A phenylalanine on one helix of a bacterial cytotoxin offers an aromatic ring amid the aliphatic, polar and charged side chains of the binding site. This cytotoxin is our target, and our binder is an 81-residue minibinder.

Target sequence: MRVARDPQFIREFTALPKTMQERATQKLALFLENPRHPSLRVKKMEGRGNVWEARITRDYRFTFEIIGDLCKLRRIGTHDILKRP

Starting binder sequence: SADERRMRSLLELMRDYIEGGASESAILQVVKAMMRLGPERARELVEKYLEESKDEEDKEVARLALKKLKRLAEEMRRRRQ

Predicted structure:
């Protein structure tokens, strides 16, 4: 699986608190190694086409899109991003 | 190979972090993820990326990754003593 990042994803990532940037990176690295790891709690978003969500912490999520062999990272932030993932 | 694809993704992530202004500790977490392949395997793959890259920015990222990997490998050895 190849991984790309939306420019919005990087902007949102760098706006996170530094400690959350560390935690998010640990989860992103785990995602690159094994996107099916149970701690990521990956699930497809209902009614949003090929958009998926993964868990960073109780309050923080990231979203991604699967396009064939490509995984495109879309949003990262609090669970409020799930309103527009 | 799967290892090569994962390392390329990690190096690309590291470049995006640097250009986007991510914290130093976040950049270090990317390098720690490279280390999970094993210190020798990680070094080998980053060196291959450095040699094969035509983009000077990618080469600089690879050089930085090698420097950080070396430091982490030394730290791991100390913890076993």

Every structure and outcome here comes from computer modelling of the interface, not from measurement. Each mutant is made from the best design so far and compared with it.

## Mutant 1: position 5

What is the net effect on binding when we change arginine 5 to glutamine in the binder's first helix?

Prediction: A net gain. Arg5 of the binder has no steady contact with the target, whereas Gln5 brushes the target's Met1 and Arg2. Such light contact explains little, though removing a positive charge near Arg2 may ease repulsion. We carry Gln5 forward.

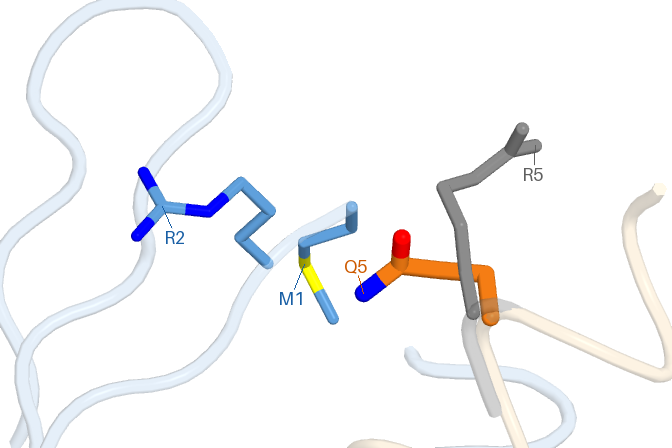
Arginine 5 (gray) to glutamine (orange), with the target's Met1 and Arg2 in blue. Each close-up shows one of several predicted models, with close polar atoms joined by dashes; the discussion ignores those that don't recur across predictions.

## Mutant 2: position 17

Up, down or flat: where does binding go with tyrosine 17 to histidine, in the binder's first helix?

Prediction: Flat. Tyr17 rests against the target's Phe13 and Thr25 and hydrogen-bonds to Thr25. Histidine gives up the packing on Thr25 but keeps the rest, which suggests that a smaller polar ring can do the job. Elsewhere, binder Leu10 gains contact with target Ala29, while binder Asp16 leaves target Ile10. Tyrosine stays.

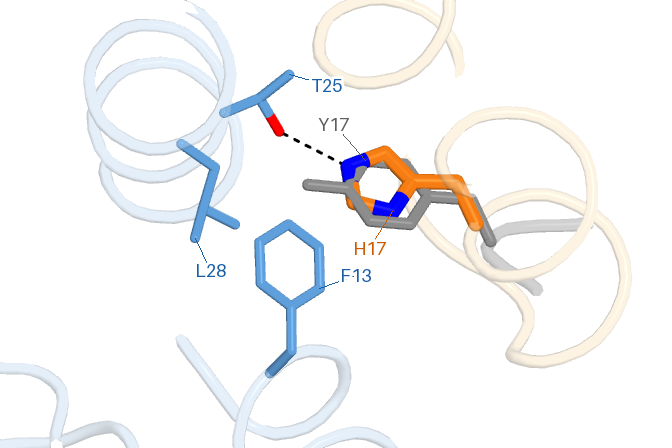
Tyrosine 17 to histidine, beside the target's Phe13, Thr25 and Leu28.

## Mutant 3: position 17

Is changing the binder's tyrosine 17 to valine enhancing, neutral or detrimental for affinity?

Prediction: Strongly detrimental. The mutant cannot be placed on the target with confidence, so we have no new contacts to read. Valine is short and has neither a ring nor a polar group, so it probably cannot replace tyrosine's packing on target Phe13 or its hydrogen bond to Thr25. We keep tyrosine.

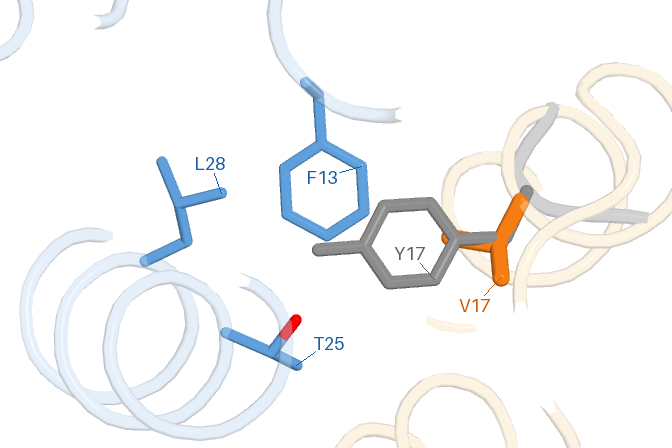
Tyrosine 17 to valine, laid onto the earlier design's pose, with the target's Phe13, Thr25 and Leu28.

## Mutant 4: position 29

What net change in binding follows from glutamine 29 to aspartate, in the binder's second helix?

Prediction: A large net loss. Gln29 lies across the target's Glu22, Thr25 and Gln26, hydrogen-bonding to Glu22 and Gln26. The shorter aspartate retains only the packing on Thr25 and brings a negative charge close to Glu22. Binder Leu13 also loses its contact with target Arg5. A likely reading is that aspartate pays for repulsion while lacking the reach to earn anything back. The replacement is dropped.

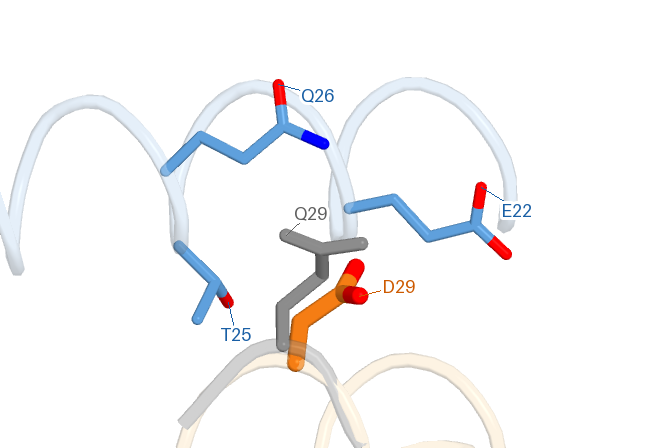
Glutamine 29 to aspartate, with the target's Glu22, Thr25 and Gln26.

## Mutant 5: position 25

Does binding go up, go down or stay flat with serine 25 to tyrosine, in the binder's second helix?

Prediction: Down. Ser25 only grazes the target's Lys18 and Glu22. Tyrosine settles against Glu22, and binder Arg6 gains contact with target Leu32. These added contacts do not explain the loss, but a bulky ring may be a poor match for this charged patch. Serine stays.

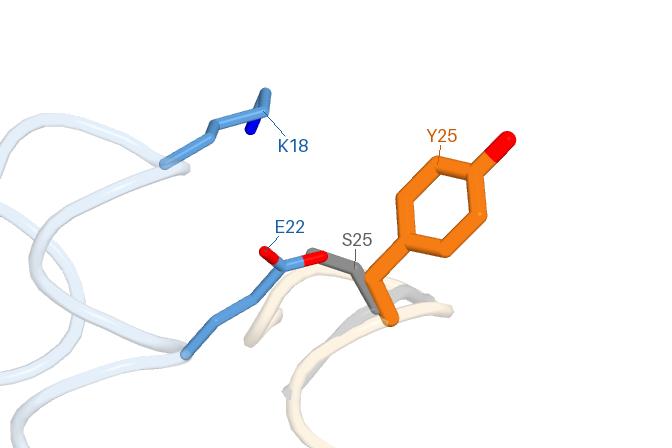
Serine 25 to tyrosine, near the target's Lys18 and Glu22.

## Mutant 6: position 30

How would you classify valine 30 to phenylalanine, in the binder's second helix: enhancing, neutral or detrimental?

Prediction: Detrimental. Val30 scarcely reaches the target's Thr25, while phenylalanine presses against it. Binder Tyr17 loses both its packing and its hydrogen bond there, and now meets target Ile10. The new ring seems to displace a more useful partner, and an added hydrogen bond from binder Ser9 to the backbone of target Met1 does not make up for it. We keep valine.

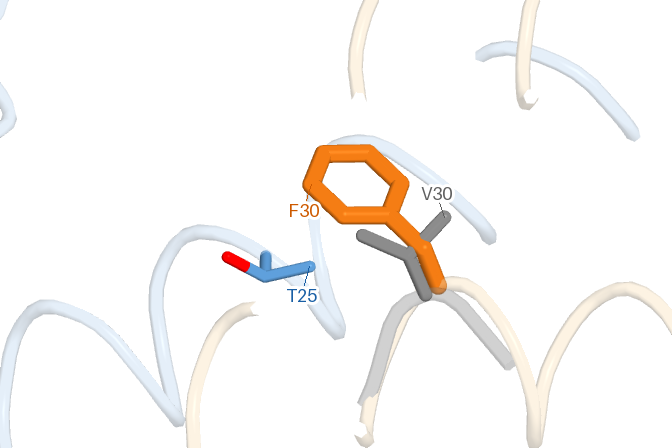
Valine 30 to phenylalanine, with the target's Thr25.

## Mutant 7: position 29

What is the net effect on binding of changing the binder's glutamine 29 to glutamate?

Prediction: A net gain. Glutamate preserves the packing on the target's Glu22, Thr25 and Gln26 and the hydrogen bond to Gln26, although the bond to Glu22 gives way to a close approach of like charges. Elsewhere, binder Glu12 forms a salt bridge with target Arg5, and binder Arg6 meets target Leu32.

Aspartate carries the same charge, so length probably separates the two acids. The advantage over glutamine is less clear and may come from those distant contacts. Glu29 joins the best design so far.

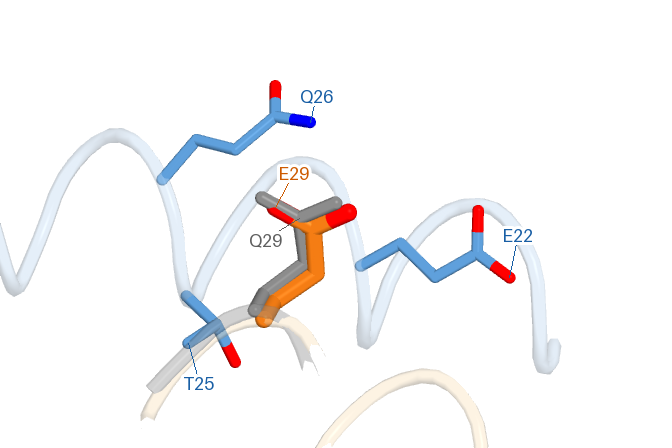
Glutamine 29 to glutamate, beside the target's Glu22, Thr25 and Gln26.

## Mutant 8: position 29

Up, down or flat: how does binding respond when we change the binder's glutamate 29 to tyrosine?

Prediction: Sharply down. Tyrosine still lies against the target's Thr25 and Gln26, but loses the hydrogen bond to Gln26 and the packing on Glu22. Binder Ser25 also loses its hydrogen bond and packing with Glu22, and binder Arg6 leaves target Leu32. The rigid ring appears to upset a polar cluster that suits a slender side chain. Glutamate stays.

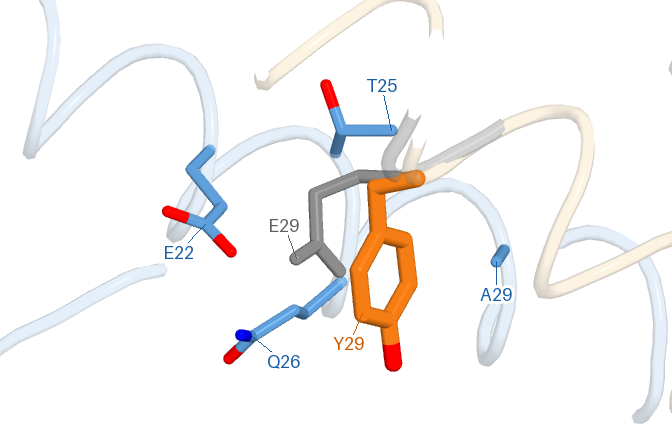
Glutamate 29 to tyrosine, with the target's Glu22, Thr25, Gln26 and Ala29.

## Mutant 9: position 9

Is serine 9 to asparagine, in the binder's first helix, enhancing, neutral or detrimental for affinity?

Prediction: Enhancing. Ser9 simply rests on the target's Leu32. Asparagine keeps that contact, adds packing on target Val3, and hydrogen-bonds to the backbone of Met1 and Val3. Binder Gln5 also settles onto Met1, while binder Arg6 slips off Leu32. An amide can both donate and accept hydrogen bonds, which likely suits the available backbone at the start of the target's strand. We carry Asn9 forward.

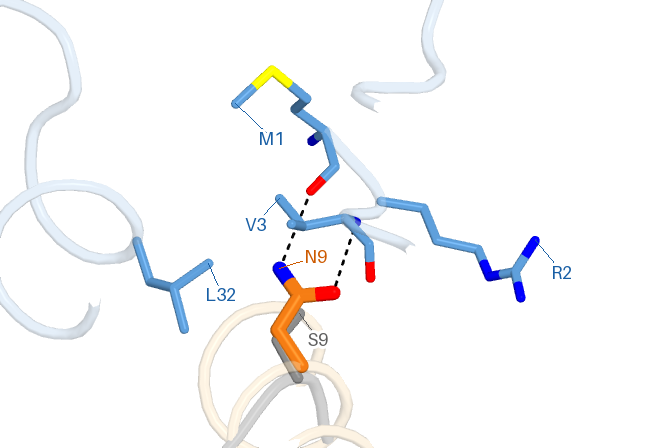
Serine 9 to asparagine, with the target's Met1, Arg2, Val3 and Leu32.

## Mutant 10: position 17

On balance, what happens to binding when we change the binder's tyrosine 17 to tryptophan?

Prediction: Essentially no net effect. Like tyrosine, tryptophan contacts the target's Phe13 and hydrogen-bonds to Thr25, but it trades packing on Thr25 for Phe9 and Leu28. Target Arg5 gains contact with binder Leu13 and loses its salt bridge to binder Glu12. These exchanges seem to cancel, and tyrosine remains.

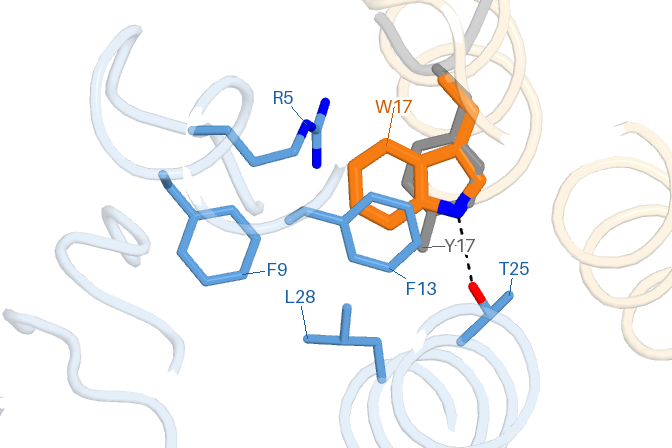
Tyrosine 17 to tryptophan, among the target's Arg5, Phe9, Phe13, Thr25 and Leu28.

## Mutant 11: position 22

Does alanine 22 to proline, in the loop between the binder's first and second helices, send binding up or down, or leave it flat?

Prediction: Far down. Both residues sit against the target's Phe13, but with proline the neighbouring binder Ser23 loses a hydrogen bond to target Gln21. Proline restricts the backbone and has no amide hydrogen, so it may distort the loop that positions Ser23. We keep alanine.

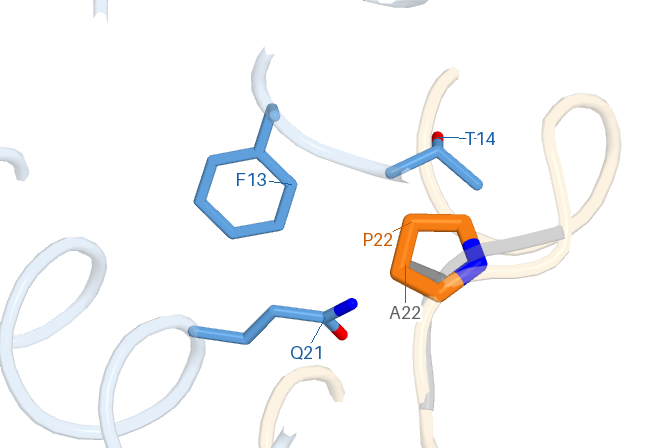
Alanine 22 to proline, near the target's Phe13, Thr14 and Gln21.

## Mutant 12: position 20

Enhancing, neutral or detrimental: which describes glycine 20 to alanine, at the end of the binder's first helix?

Prediction: Neutral. Glycine and alanine alike make only glancing contact with the target's Ile10 and Thr14. The added methyl group apparently finds room but little to grip. Glycine stays.

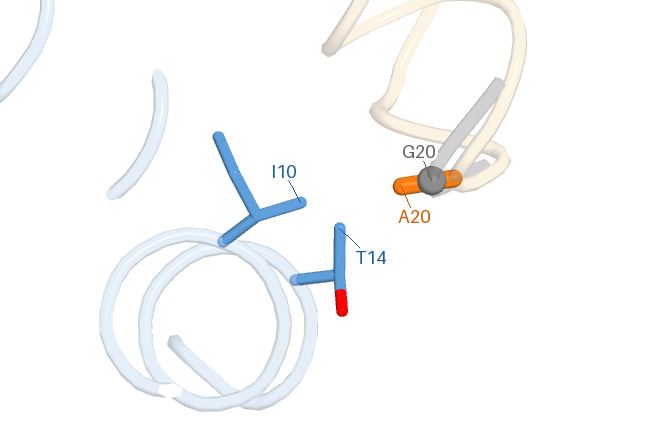
Glycine 20 to alanine, with the target's Ile10 and Thr14.

## Mutant 13: position 6

What is the net effect on binding of arginine 6 to isoleucine, in the binder's first helix?

Prediction: No appreciable net effect. Arg6 both leans on the target's Glu33 and forms a salt bridge with it, while isoleucine keeps only the packing. The bridge seems dispensable, perhaps because binder Arg36 also pairs with Glu33. The best design so far retains arginine.

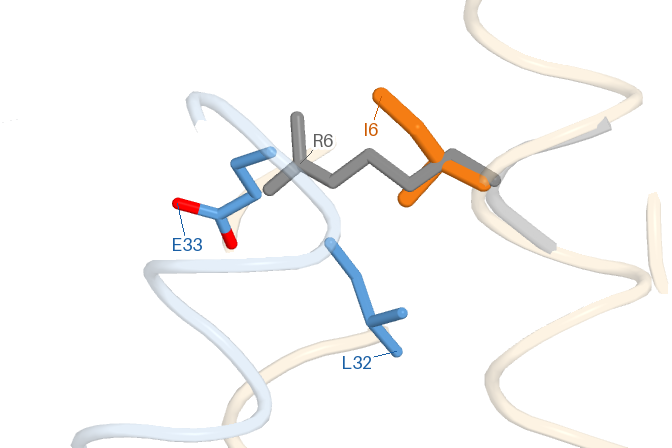
Arginine 6 to isoleucine, beside the target's Leu32 and Glu33.

## Mutant 14: position 29

Up, down or flat: what does changing the binder's glutamate 29 to asparagine do to binding?

Prediction: Down. Glutamate spans the target's Glu22, Thr25 and Gln26 and hydrogen-bonds to Gln26. Asparagine packs only against Thr25 and bonds to the backbone of Glu22 instead. Like aspartate, it misses Gln26, which suggests that reach matters even when there is no charge to repel. We keep glutamate.

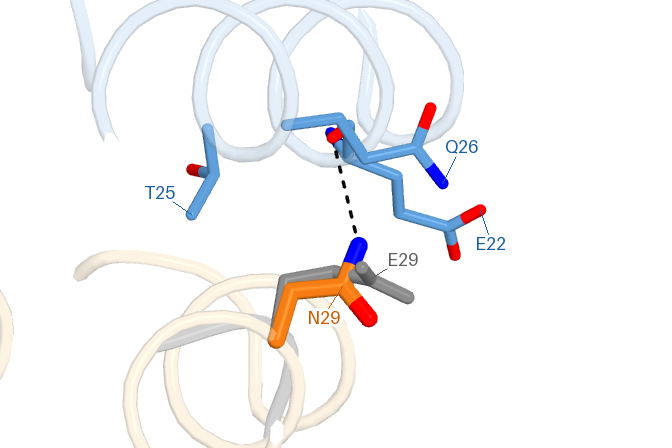
Glutamate 29 to asparagine, with the target's Glu22, Thr25 and Gln26.

## Mutant 15: position 13

How would you classify leucine 13 to glutamate, in the binder's first helix: enhancing, neutral or detrimental?

Prediction: Strongly detrimental. Leu13 only skims the target's Arg5 in the best design so far, yet the mutant has no reliable bound arrangement. That faint contact does not explain so large an effect. Glutamate may put a charge into largely nonpolar surroundings, or disturb the binder's own packing. Leucine stays.

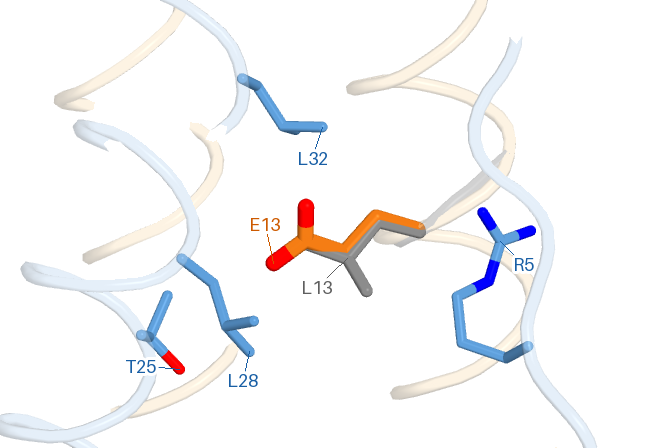
Leucine 13 to glutamate, laid onto the earlier design's pose, with the target's Arg5, Thr25, Leu28 and Leu32.

## Mutant 16: position 33

What net change in binding comes from alanine 33 to phenylalanine, in the binder's second helix?

Prediction: A large net loss. Ala33 lightly touches the target's Ala29, and phenylalanine makes fuller contact with both Gln26 and Ala29. On the binder's first helix, however, Gln5 loses contact with target Arg2, Arg6 its salt bridge to target Glu33, and Glu12 its salt bridge to target Arg5. The ring may act as a wedge that shifts this helix away. We keep alanine.

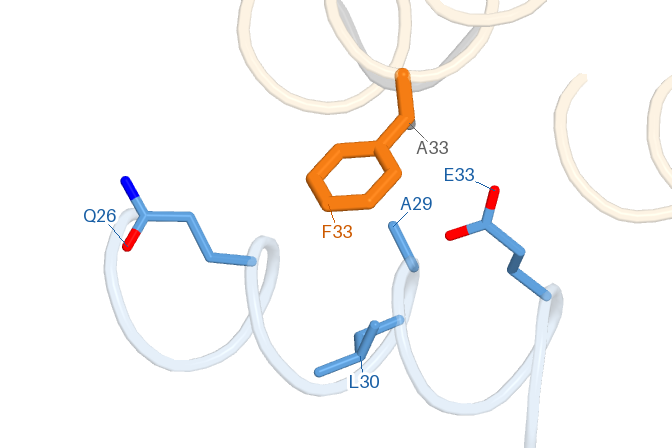
Alanine 33 to phenylalanine, near the target's Gln26, Ala29, Leu30 and Glu33.

## What the target wants

The best design overall combines arginine 5 to glutamine, serine 9 to asparagine and glutamine 29 to glutamate. It is predicted to bind far better than the starting design, and its interface is modelled with confidence.

Final binder sequence: SADEQRMRNLLELMRDYIEGGASESAILEVVKAMMRLGPERARELVEKYLEESKDEEDKEVARLALKKLKRLAEEMRRRRQ

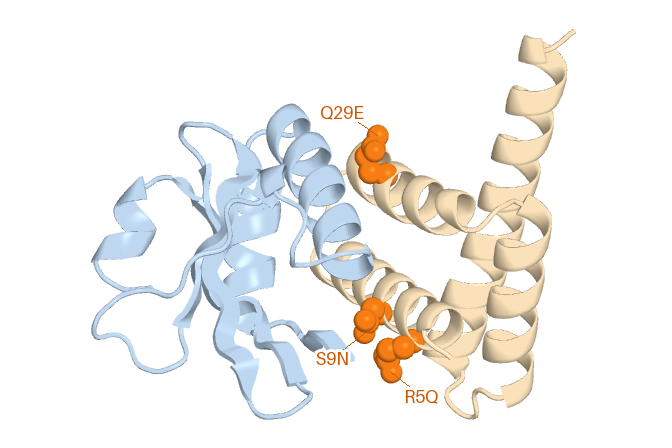
The whole final complex, with the target pale blue, the binder pale orange and the replaced side chains Gln5, Asn9 and Glu29 as orange spheres.

Around the target's Phe13 and Thr25, the predictions favor a ring that can hydrogen-bond at binder position 17. Tyrosine, histidine and tryptophan serve about equally, while valine fares far worse. Binder Ala22 and Ala26 also rest on Phe13, and the loop, whose Ser23 bonds to target Gln21, does much better with alanine than proline at 22.

At binder position 29, the predictions favor a long, flexible polar side chain that hydrogen-bonds to target Gln26, with glutamate ahead of glutamine. Near the target's amino terminus, they favor asparagine at binder position 9 to engage the backbone, and glutamine over arginine at 5. Salt bridges complete the modelled interface, from binder Glu12 and Asp16 to target Arg5 and from binder Arg6 and Arg36 to target Glu33, although position 6 tolerates isoleucine.

The predictions argue against shorter side chains or tyrosine at binder position 29, glutamate in place of Leu13, and aromatic bulk at 25, 30 or 33. Each of those last three replacements adds local contact yet lowers predicted binding, so judge a side chain by what happens across the whole interface.